# Tuning a minibinder against Cys-tRNA(Pro)/Cys-tRNA(Cys) deacylase

The target is Cys-tRNA(Pro)/Cys-tRNA(Cys) deacylase, an editing enzyme that removes cysteine from charged tRNA. The site considered here spans helices and loops, mixing acidic, basic and hydrophobic side chains.

Target sequence: MSRTTVATLALAKAGIAFSACPYDYDPDAPRIGLQAAEALGRSPDQVFKTLMAEVDGKPVCVVVPSDREVSMKKLAAAFGGKSAQMMKPADAERLTGFKVGGISPFGQRRTVPTAMDETAELFEELLINGGQRGLLVGLKPADAVRAAQMRLVDLVA

Starting minibinder, 66 residues: SEGLTPYERFEDAARKEILNVLLRKMAATDDPEILRKYARRGYMFLNYLKSPKLKAFMEKEIEKLL

Predicted complex (target, then binder):
Amino acid sequence: MSRTTVATLALAKAGIAFSACPYDYDPDAPRIGLQAAEALGRSPDQVFKTLMAEVDGKPVCVVVPSDREVSMKKLAAAFGGKSAQMMKPADAERLTGFKVGGISPFGQRRTVPTAMDETAELFEELLINGGQRGLLVGLKPADAVRAAQMRLVDLVA
Amino acid sequence: SEGLTPYERFEDAARKEILNVLLRKMAATDDPEILRKYARRGYMFLNYLKSPKLKAFMEKEIEKLL
């Protein structure tokens, strides 16, 4: 399995150190968001999932711990909007160039405003989607923030 | 001991370490707004803990710094 993706290429091009963390992806897992943390033996608090949403109809990228849900109220407020909703899978794939389950905040086809849950700053290393199903990248929080111009804010329900 | 599964004990251990980081950050700041930010996150992770004894202990540690 190739560990090179548009996301890992974007990180390498930016000179950002990262590690590739592959795992056996199961699309039928009862808790999709927890399978990577369990497979890699990592706390779900340090494994982050990447989701696409809309705030007042405008696309945003949301990065939160894998075992948590995004608060639509907090997400809307983070971008100065009134309402937020999750993007439909087909729209998220078209916008980002990634498949759902592998969407990365790094190397997306179109740059969109990106927010990450502020608990990210508590770890020396985050595991974030690496641009294909079954791949995470491990990197420093400050490097993730720089690579995708993230704002850190309270996003979890 | 408290009826926790092995995975729940693993989660609590990881979250205890997160809480310890938060306690150190709270102890290192003189800025009341930064203190309140970290305390809020401390209460969030406190609520995730499964062990009632660990929860009570960590709550007291947070409150000592407020």

All structures and binding effects below are computed rather than measured. Each candidate makes a substitution in the template, meaning the best design so far, and is ranked against it.

## 1. I18Y

Binder Ile18, in helix 1, rests against target Asp45 and Phe123. True or false: with I18Y, predicted binding falls below the template's.

Result: True; it is predicted to bind less well. The candidate has no reliable pose, so contacts cannot explain why, though tyrosine may be too bulky here.

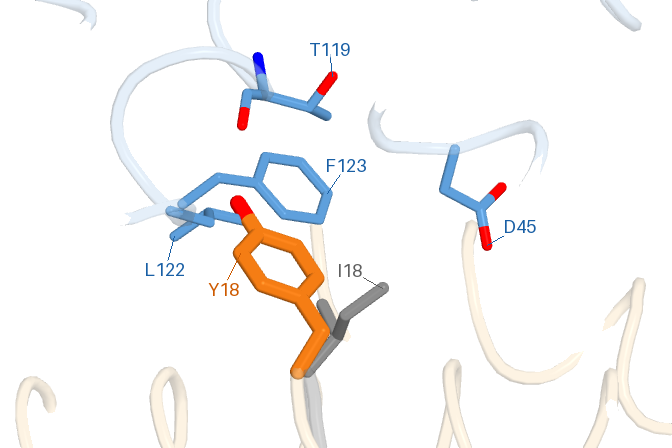
I18Y laid onto the template's pose, with the old side chain gray, the new one orange, and target Asp45, Thr119, Leu122 and Phe123 blue. Throughout, dashed lines are the polar contacts of just the one model drawn; some don't hold up in repeat predictions, and the text doesn't count them.

## 2. E11Q

Binder Glu11, in helix 1, only grazes target Pro44. Is E11Q predicted to make a stronger or weaker binder?

Result: Neither; it is about on par, and the template stays. Glutamine grazes the proline too, suggesting that the charge matters little.

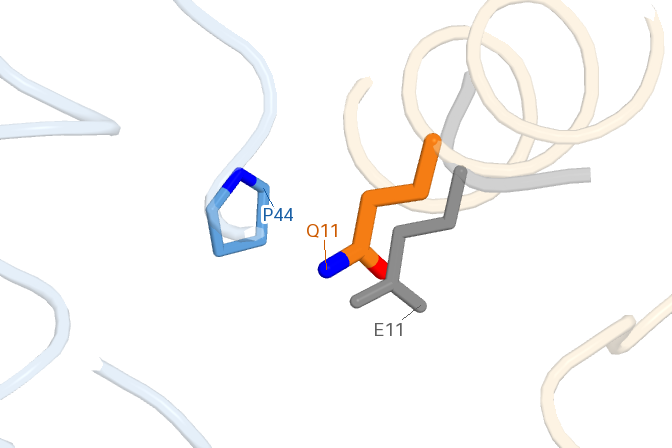
E11Q beside target Pro44.

## 3. F10R

Binder Phe10, in helix 1, lies against target Arg42. Is the target expected to be bound less tightly after F10R?

Result: Yes, less tightly. No dependable pose emerges. Trading an aromatic surface for a positive charge beside another arginine is plausibly unfavorable.

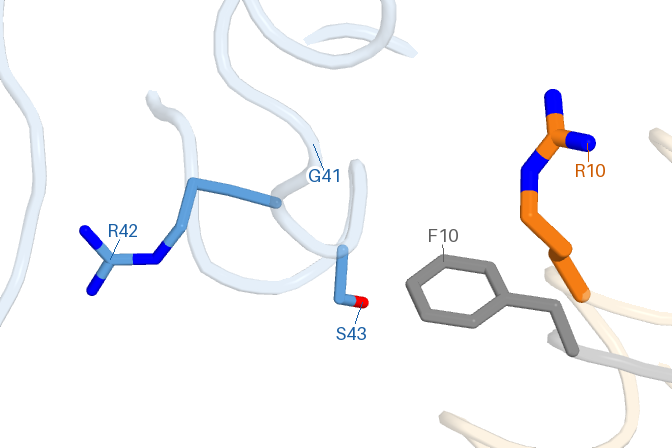
F10R with target Gly41, Arg42 and Ser43.

## 4. Y48K

Binder Tyr48, in helix 2, leans on target Arg68 and hydrogen-bonds to it. True or false: Y48K weakens modelled binding.

Result: False; predicted binding is far better, and this becomes the template. Lys48 forms salt bridges with target Asp45 and Asp67, a charge match that probably helps in this setting.

Other contacts shift too. Binder Met44 gains target Arg68, binder Phe45 gains target Phe123, and binder Ile18 trades target Asp45 for Leu122. Binder Arg15 and Lys25 lose target Asp67 and Leu122, respectively.

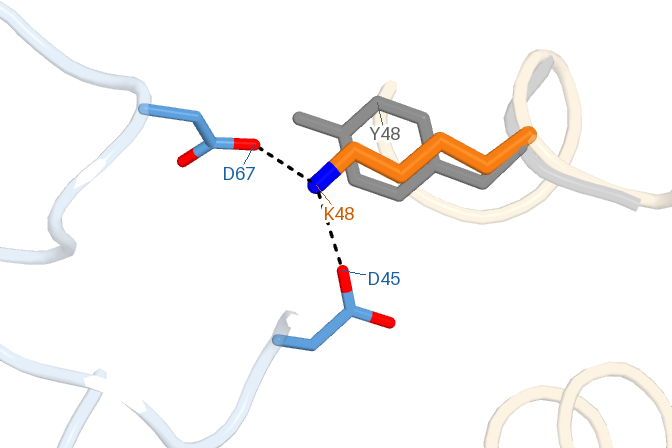
Y48K with target Asp45 and Asp67, the old binder laid onto the new pose.

## 5. M44R

Binder Met44, in helix 2, now touches target Arg68. Should we expect a stronger or weaker binder from M44R?

Result: Far weaker in the prediction, with no trustworthy pose. Methionine can lie along an arginine without repelling it, whereas a second positive charge probably cannot.

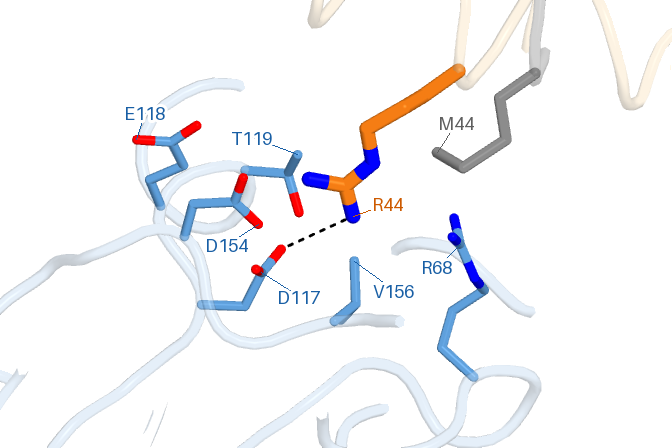
M44R with nearby target residues, including Arg68, Asp154 and Val156.

## 6. N47R

Binder Asn47, in helix 2, makes no lasting contact with the target. Will modelled binding be looser after N47R?

Result: Yes, much looser. Arginine finds no steady partner either, while binder Ile18 loses target Leu122 and binder Phe45 loses target Phe123. The effect may be indirect, and these contacts do not explain its size.

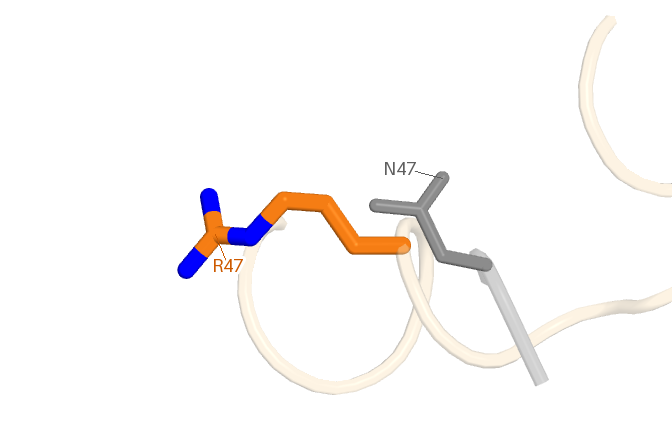
N47R, with no target residue close enough to draw.

## 7. E11Y

In this template, binder Glu11 sits against target Pro44. True or false: with E11Y, the binder is predicted to hold the target less well.

Result: True, and by a large margin. Tyrosine still meets the proline, but the contact shifts elsewhere that accompanied Y48K are reversed. The large ring may nudge the binder into a poorer fit.

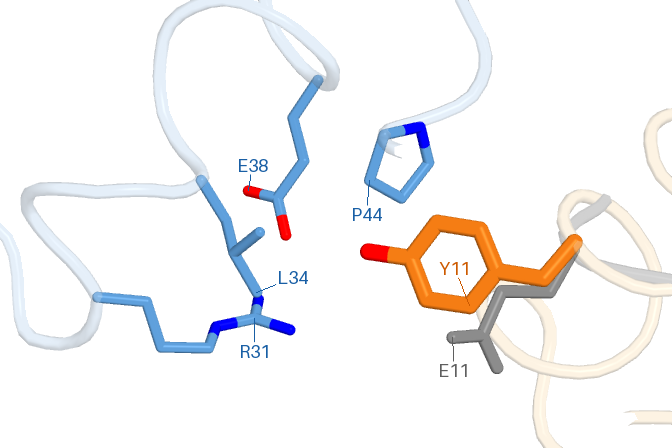
E11Y with target Arg31, Leu34, Glu38 and Pro44, the old binder laid onto the new pose.

## 8. R41M

Binder Arg41, in helix 2, touches target Thr119 and forms a salt bridge with target Asp154. Is R41M computed to bind more strongly or more weakly?

Result: More strongly, and it joins the template. Met41 fits against target Glu118, Thr119 and Leu122, a surface that seems to prefer a nonpolar partner.

Binder Arg15, Ile18 and Lys25 return to their starting partners among target Asp45, Asp67 and Leu122. Binder Glu11 loosens from target Pro44, and binder Phe45 from target Phe123.

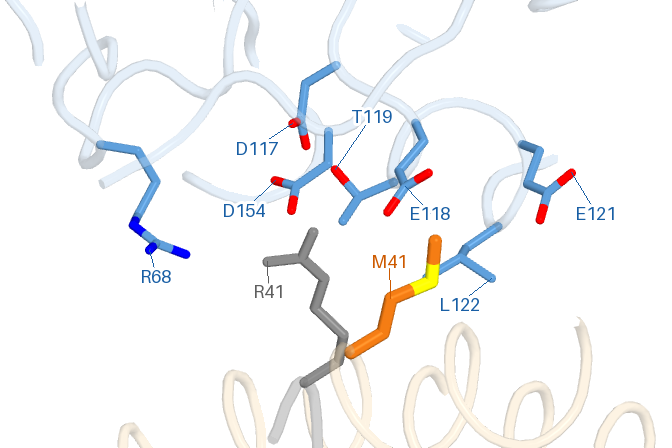
R41M with nearby target residues, including Glu118, Thr119, Leu122 and Asp154.

## 9. R40H

Binder Arg40, in helix 2, forms salt bridges with target Glu118 and Asp154. Will the predicted grip on the target slacken after R40H?

Result: Yes, it is less tight. His40 only brushes target Asp154. Shorter and mostly neutral, histidine probably lacks the reach and charge to pair with these carboxylates.

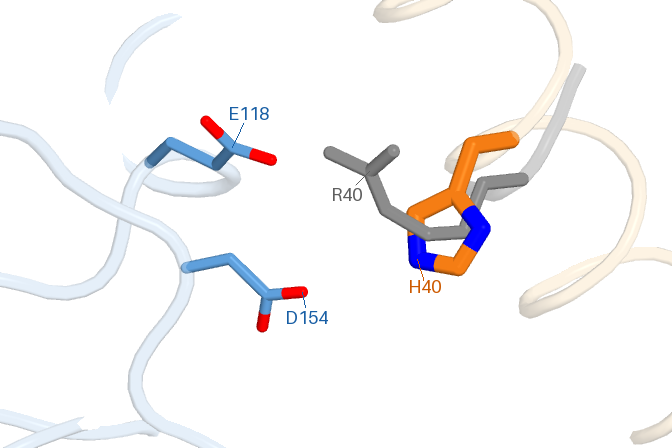
R40H with target Glu118 and Asp154.

## 10. M41I

Binder Met41 contacts target Glu118, Thr119 and Leu122. True or false: M41I lowers predicted affinity.

Result: False; it is modelled to bind about as well, and methionine stays. Ile41 keeps only target Glu118, and binder Phe45 loses target Leu122. Nonpolar character may therefore matter more at position 41 than any particular contact.

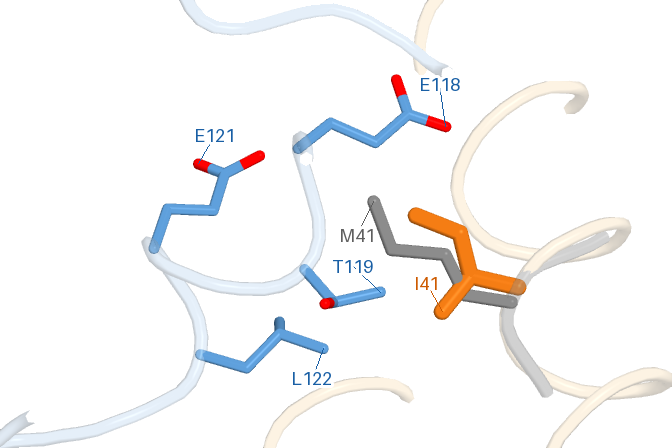
M41I with target Glu118, Thr119, Glu121 and Leu122.

## 11. K25I

Binder Lys25, in helix 1, lies against target Leu122. Is the K25I candidate a stronger or weaker binder in the model?

Result: Far weaker. Ile25 holds no steady contact with the target. Lysine's long, flexible hydrocarbon stem probably reaches the leucine where a short, branched side chain cannot.

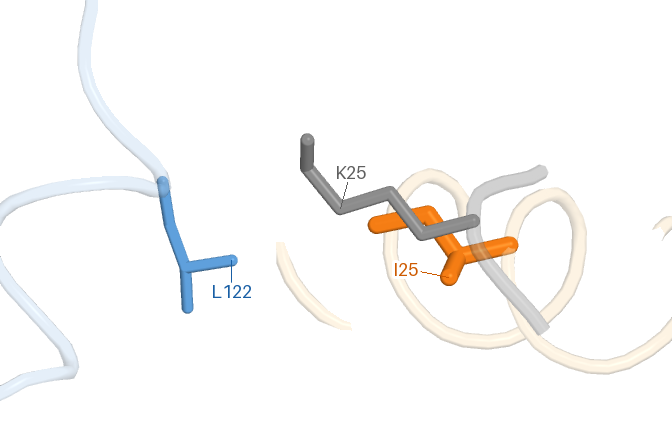
K25I beside target Leu122.

## 12. K37R

Binder Lys37, in helix 2, touches target Glu118 and pairs with the charge of target Glu121. Is looser binding expected after K37R?

Result: No, it is predicted to be about equally tight, and lysine stays. Arg37 still touches target Glu118 and moves the salt bridge there, suggesting that either glutamate serves as a partner.

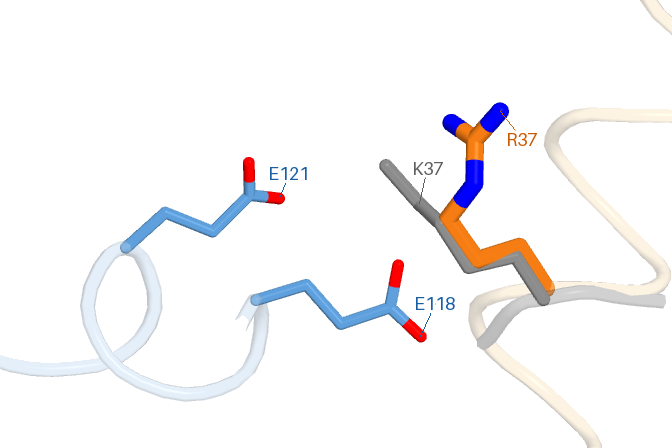
K37R with target Glu118 and Glu121.

## 13. E11L

Binder Glu11 once again only skims target Pro44. True or false: E11L leaves computed binding weaker than the template's.

Result: False; predicted binding improves, and E11L is carried forward. Leu11 settles against the proline, although binder Phe10 loses target Gly41. Leucine plausibly gives the nonpolar ring a matching surface without tyrosine's bulk.

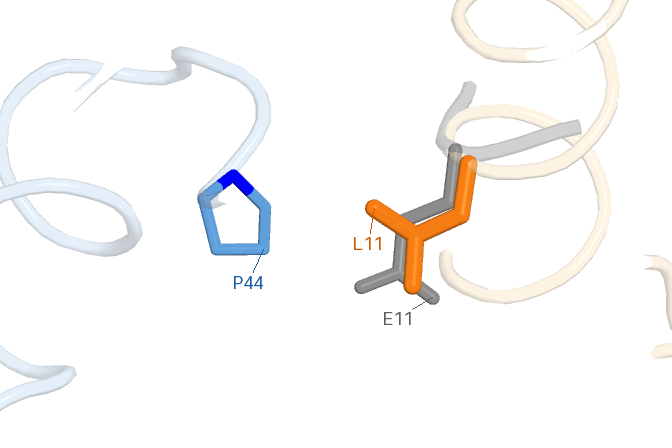
E11L beside target Pro44.

## 14. K48Y

Binder Lys48 bridges to target Asp45 and Asp67 but sits near the like charge of target Arg68. Does K48Y give a stronger or weaker predicted binder?

Result: Neither; it is about level, and lysine stays. Tyrosine regains its packing and hydrogen bond with target Arg68, which binder Met44 leaves and the positive binder Arg15 approaches. Binder Phe45 loses target Leu122.

Lysine's large earlier advantage thus seems to depend on context, since the template has since acquired R41M+E11L. The contacts do not show why.

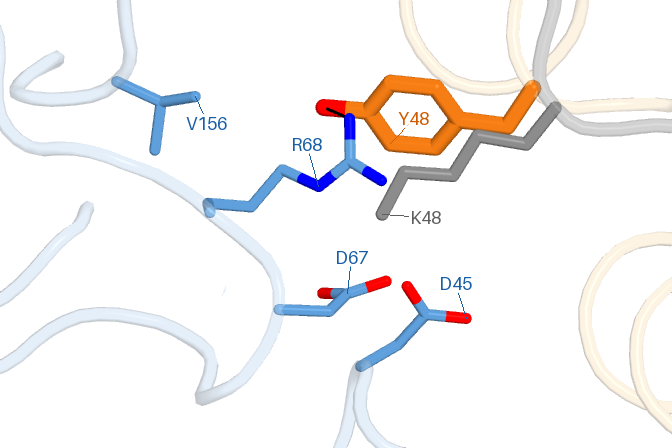
K48Y with target Asp45, Asp67, Arg68 and Val156.

## 15. F45K

Binder Phe45, in helix 2, presses against target Asp45, Thr119 and Leu122. Will the target be held less tightly in the model after F45K?

Result: Yes, less tightly. Lys45 forms a salt bridge with target Asp45 while binder Lys48 loses its own to that residue, and binder Met44 moves from target Arg68 to Val156. The candidate apparently gives up aromatic packing merely to relocate a charge pair.

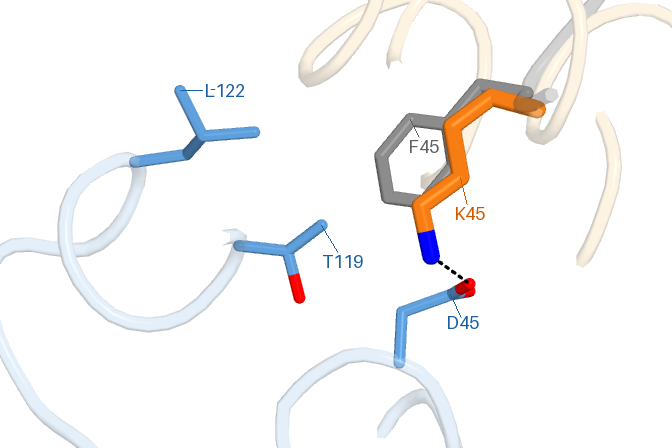
F45K with target Asp45, Thr119 and Leu122.

## 16. F10N

Binder Phe10 now covers target Arg42 and Ser43. True or false: with F10N, expected binding no longer matches the template's.

Result: True; it is predicted to bind less well. Asn10 makes no persistent contact. As neutral asparagine and charged arginine both fall short, losing the ring is the likely common cause.

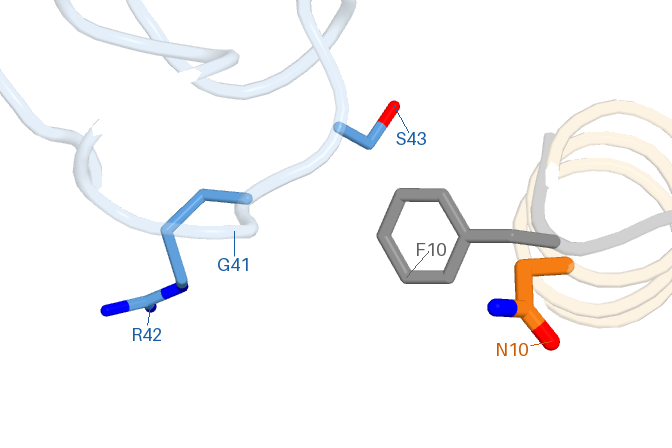
F10N with target Gly41, Arg42 and Ser43.

## 17. F45S

Binder Phe45 spans target Asp45, Thr119 and Leu122. Is F45S predicted to strengthen or weaken binding?

Result: To weaken it. Ser45 has no stable target contact, and binder Met44 loses target Arg68. Serine is probably too small and polar to fill the ring's place.

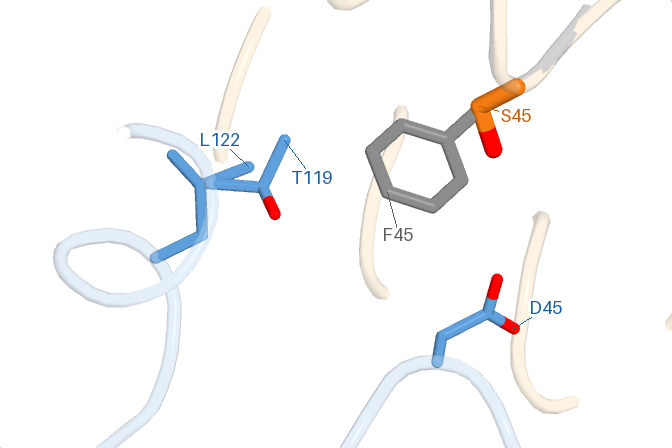
F45S with target Asp45, Thr119 and Leu122.

## The best design and what the target favors

The best design is candidate 13, carrying E11L+R41M+Y48K. It is predicted to bind far better than the start, with a confidently modelled interface.

Final sequence: SEGLTPYERFLDAARKEILNVLLRKMAATDDPEILRKYARMGYMFLNKLKSPKLKAFMEKEIEKLL

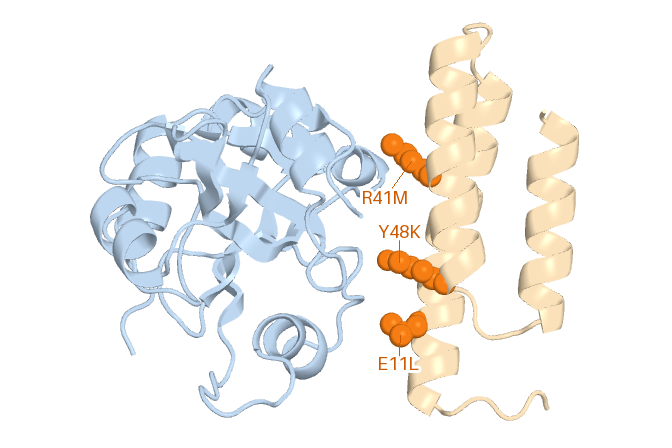
The final complex, with the target pale blue, the binder pale orange and the side chains that differ from the start as orange spheres.

On binder helix 1, the predictions favor an aromatic ring at position 10 against target Arg42 and Ser43, and a medium-sized aliphatic residue at 11 against target Pro44. They favor isoleucine over tyrosine at 18, beside target Phe123, and a long side chain at 25 to reach target Leu122.

On binder helix 2, they favor methionine or isoleucine at 41, methionine at 44 beside target Arg68, and phenylalanine at 45. Positive charge suits positions that reach the target's carboxylates: arginine at 40, and lysine or arginine at 37. Lysine also suits 48, although tyrosine does about as well in the final design. Binder Arg15, Val21, Leu22 and Tyr38 also contact the target, but no candidate tests them.

The predictions argue against tyrosine at binder positions 11 and 18, shorter side chains at 25 and 40, and removing the rings at 10 and 45. Although the site is acidic overall, they also disfavor adding positive charge at 10, 44, 45 or 47.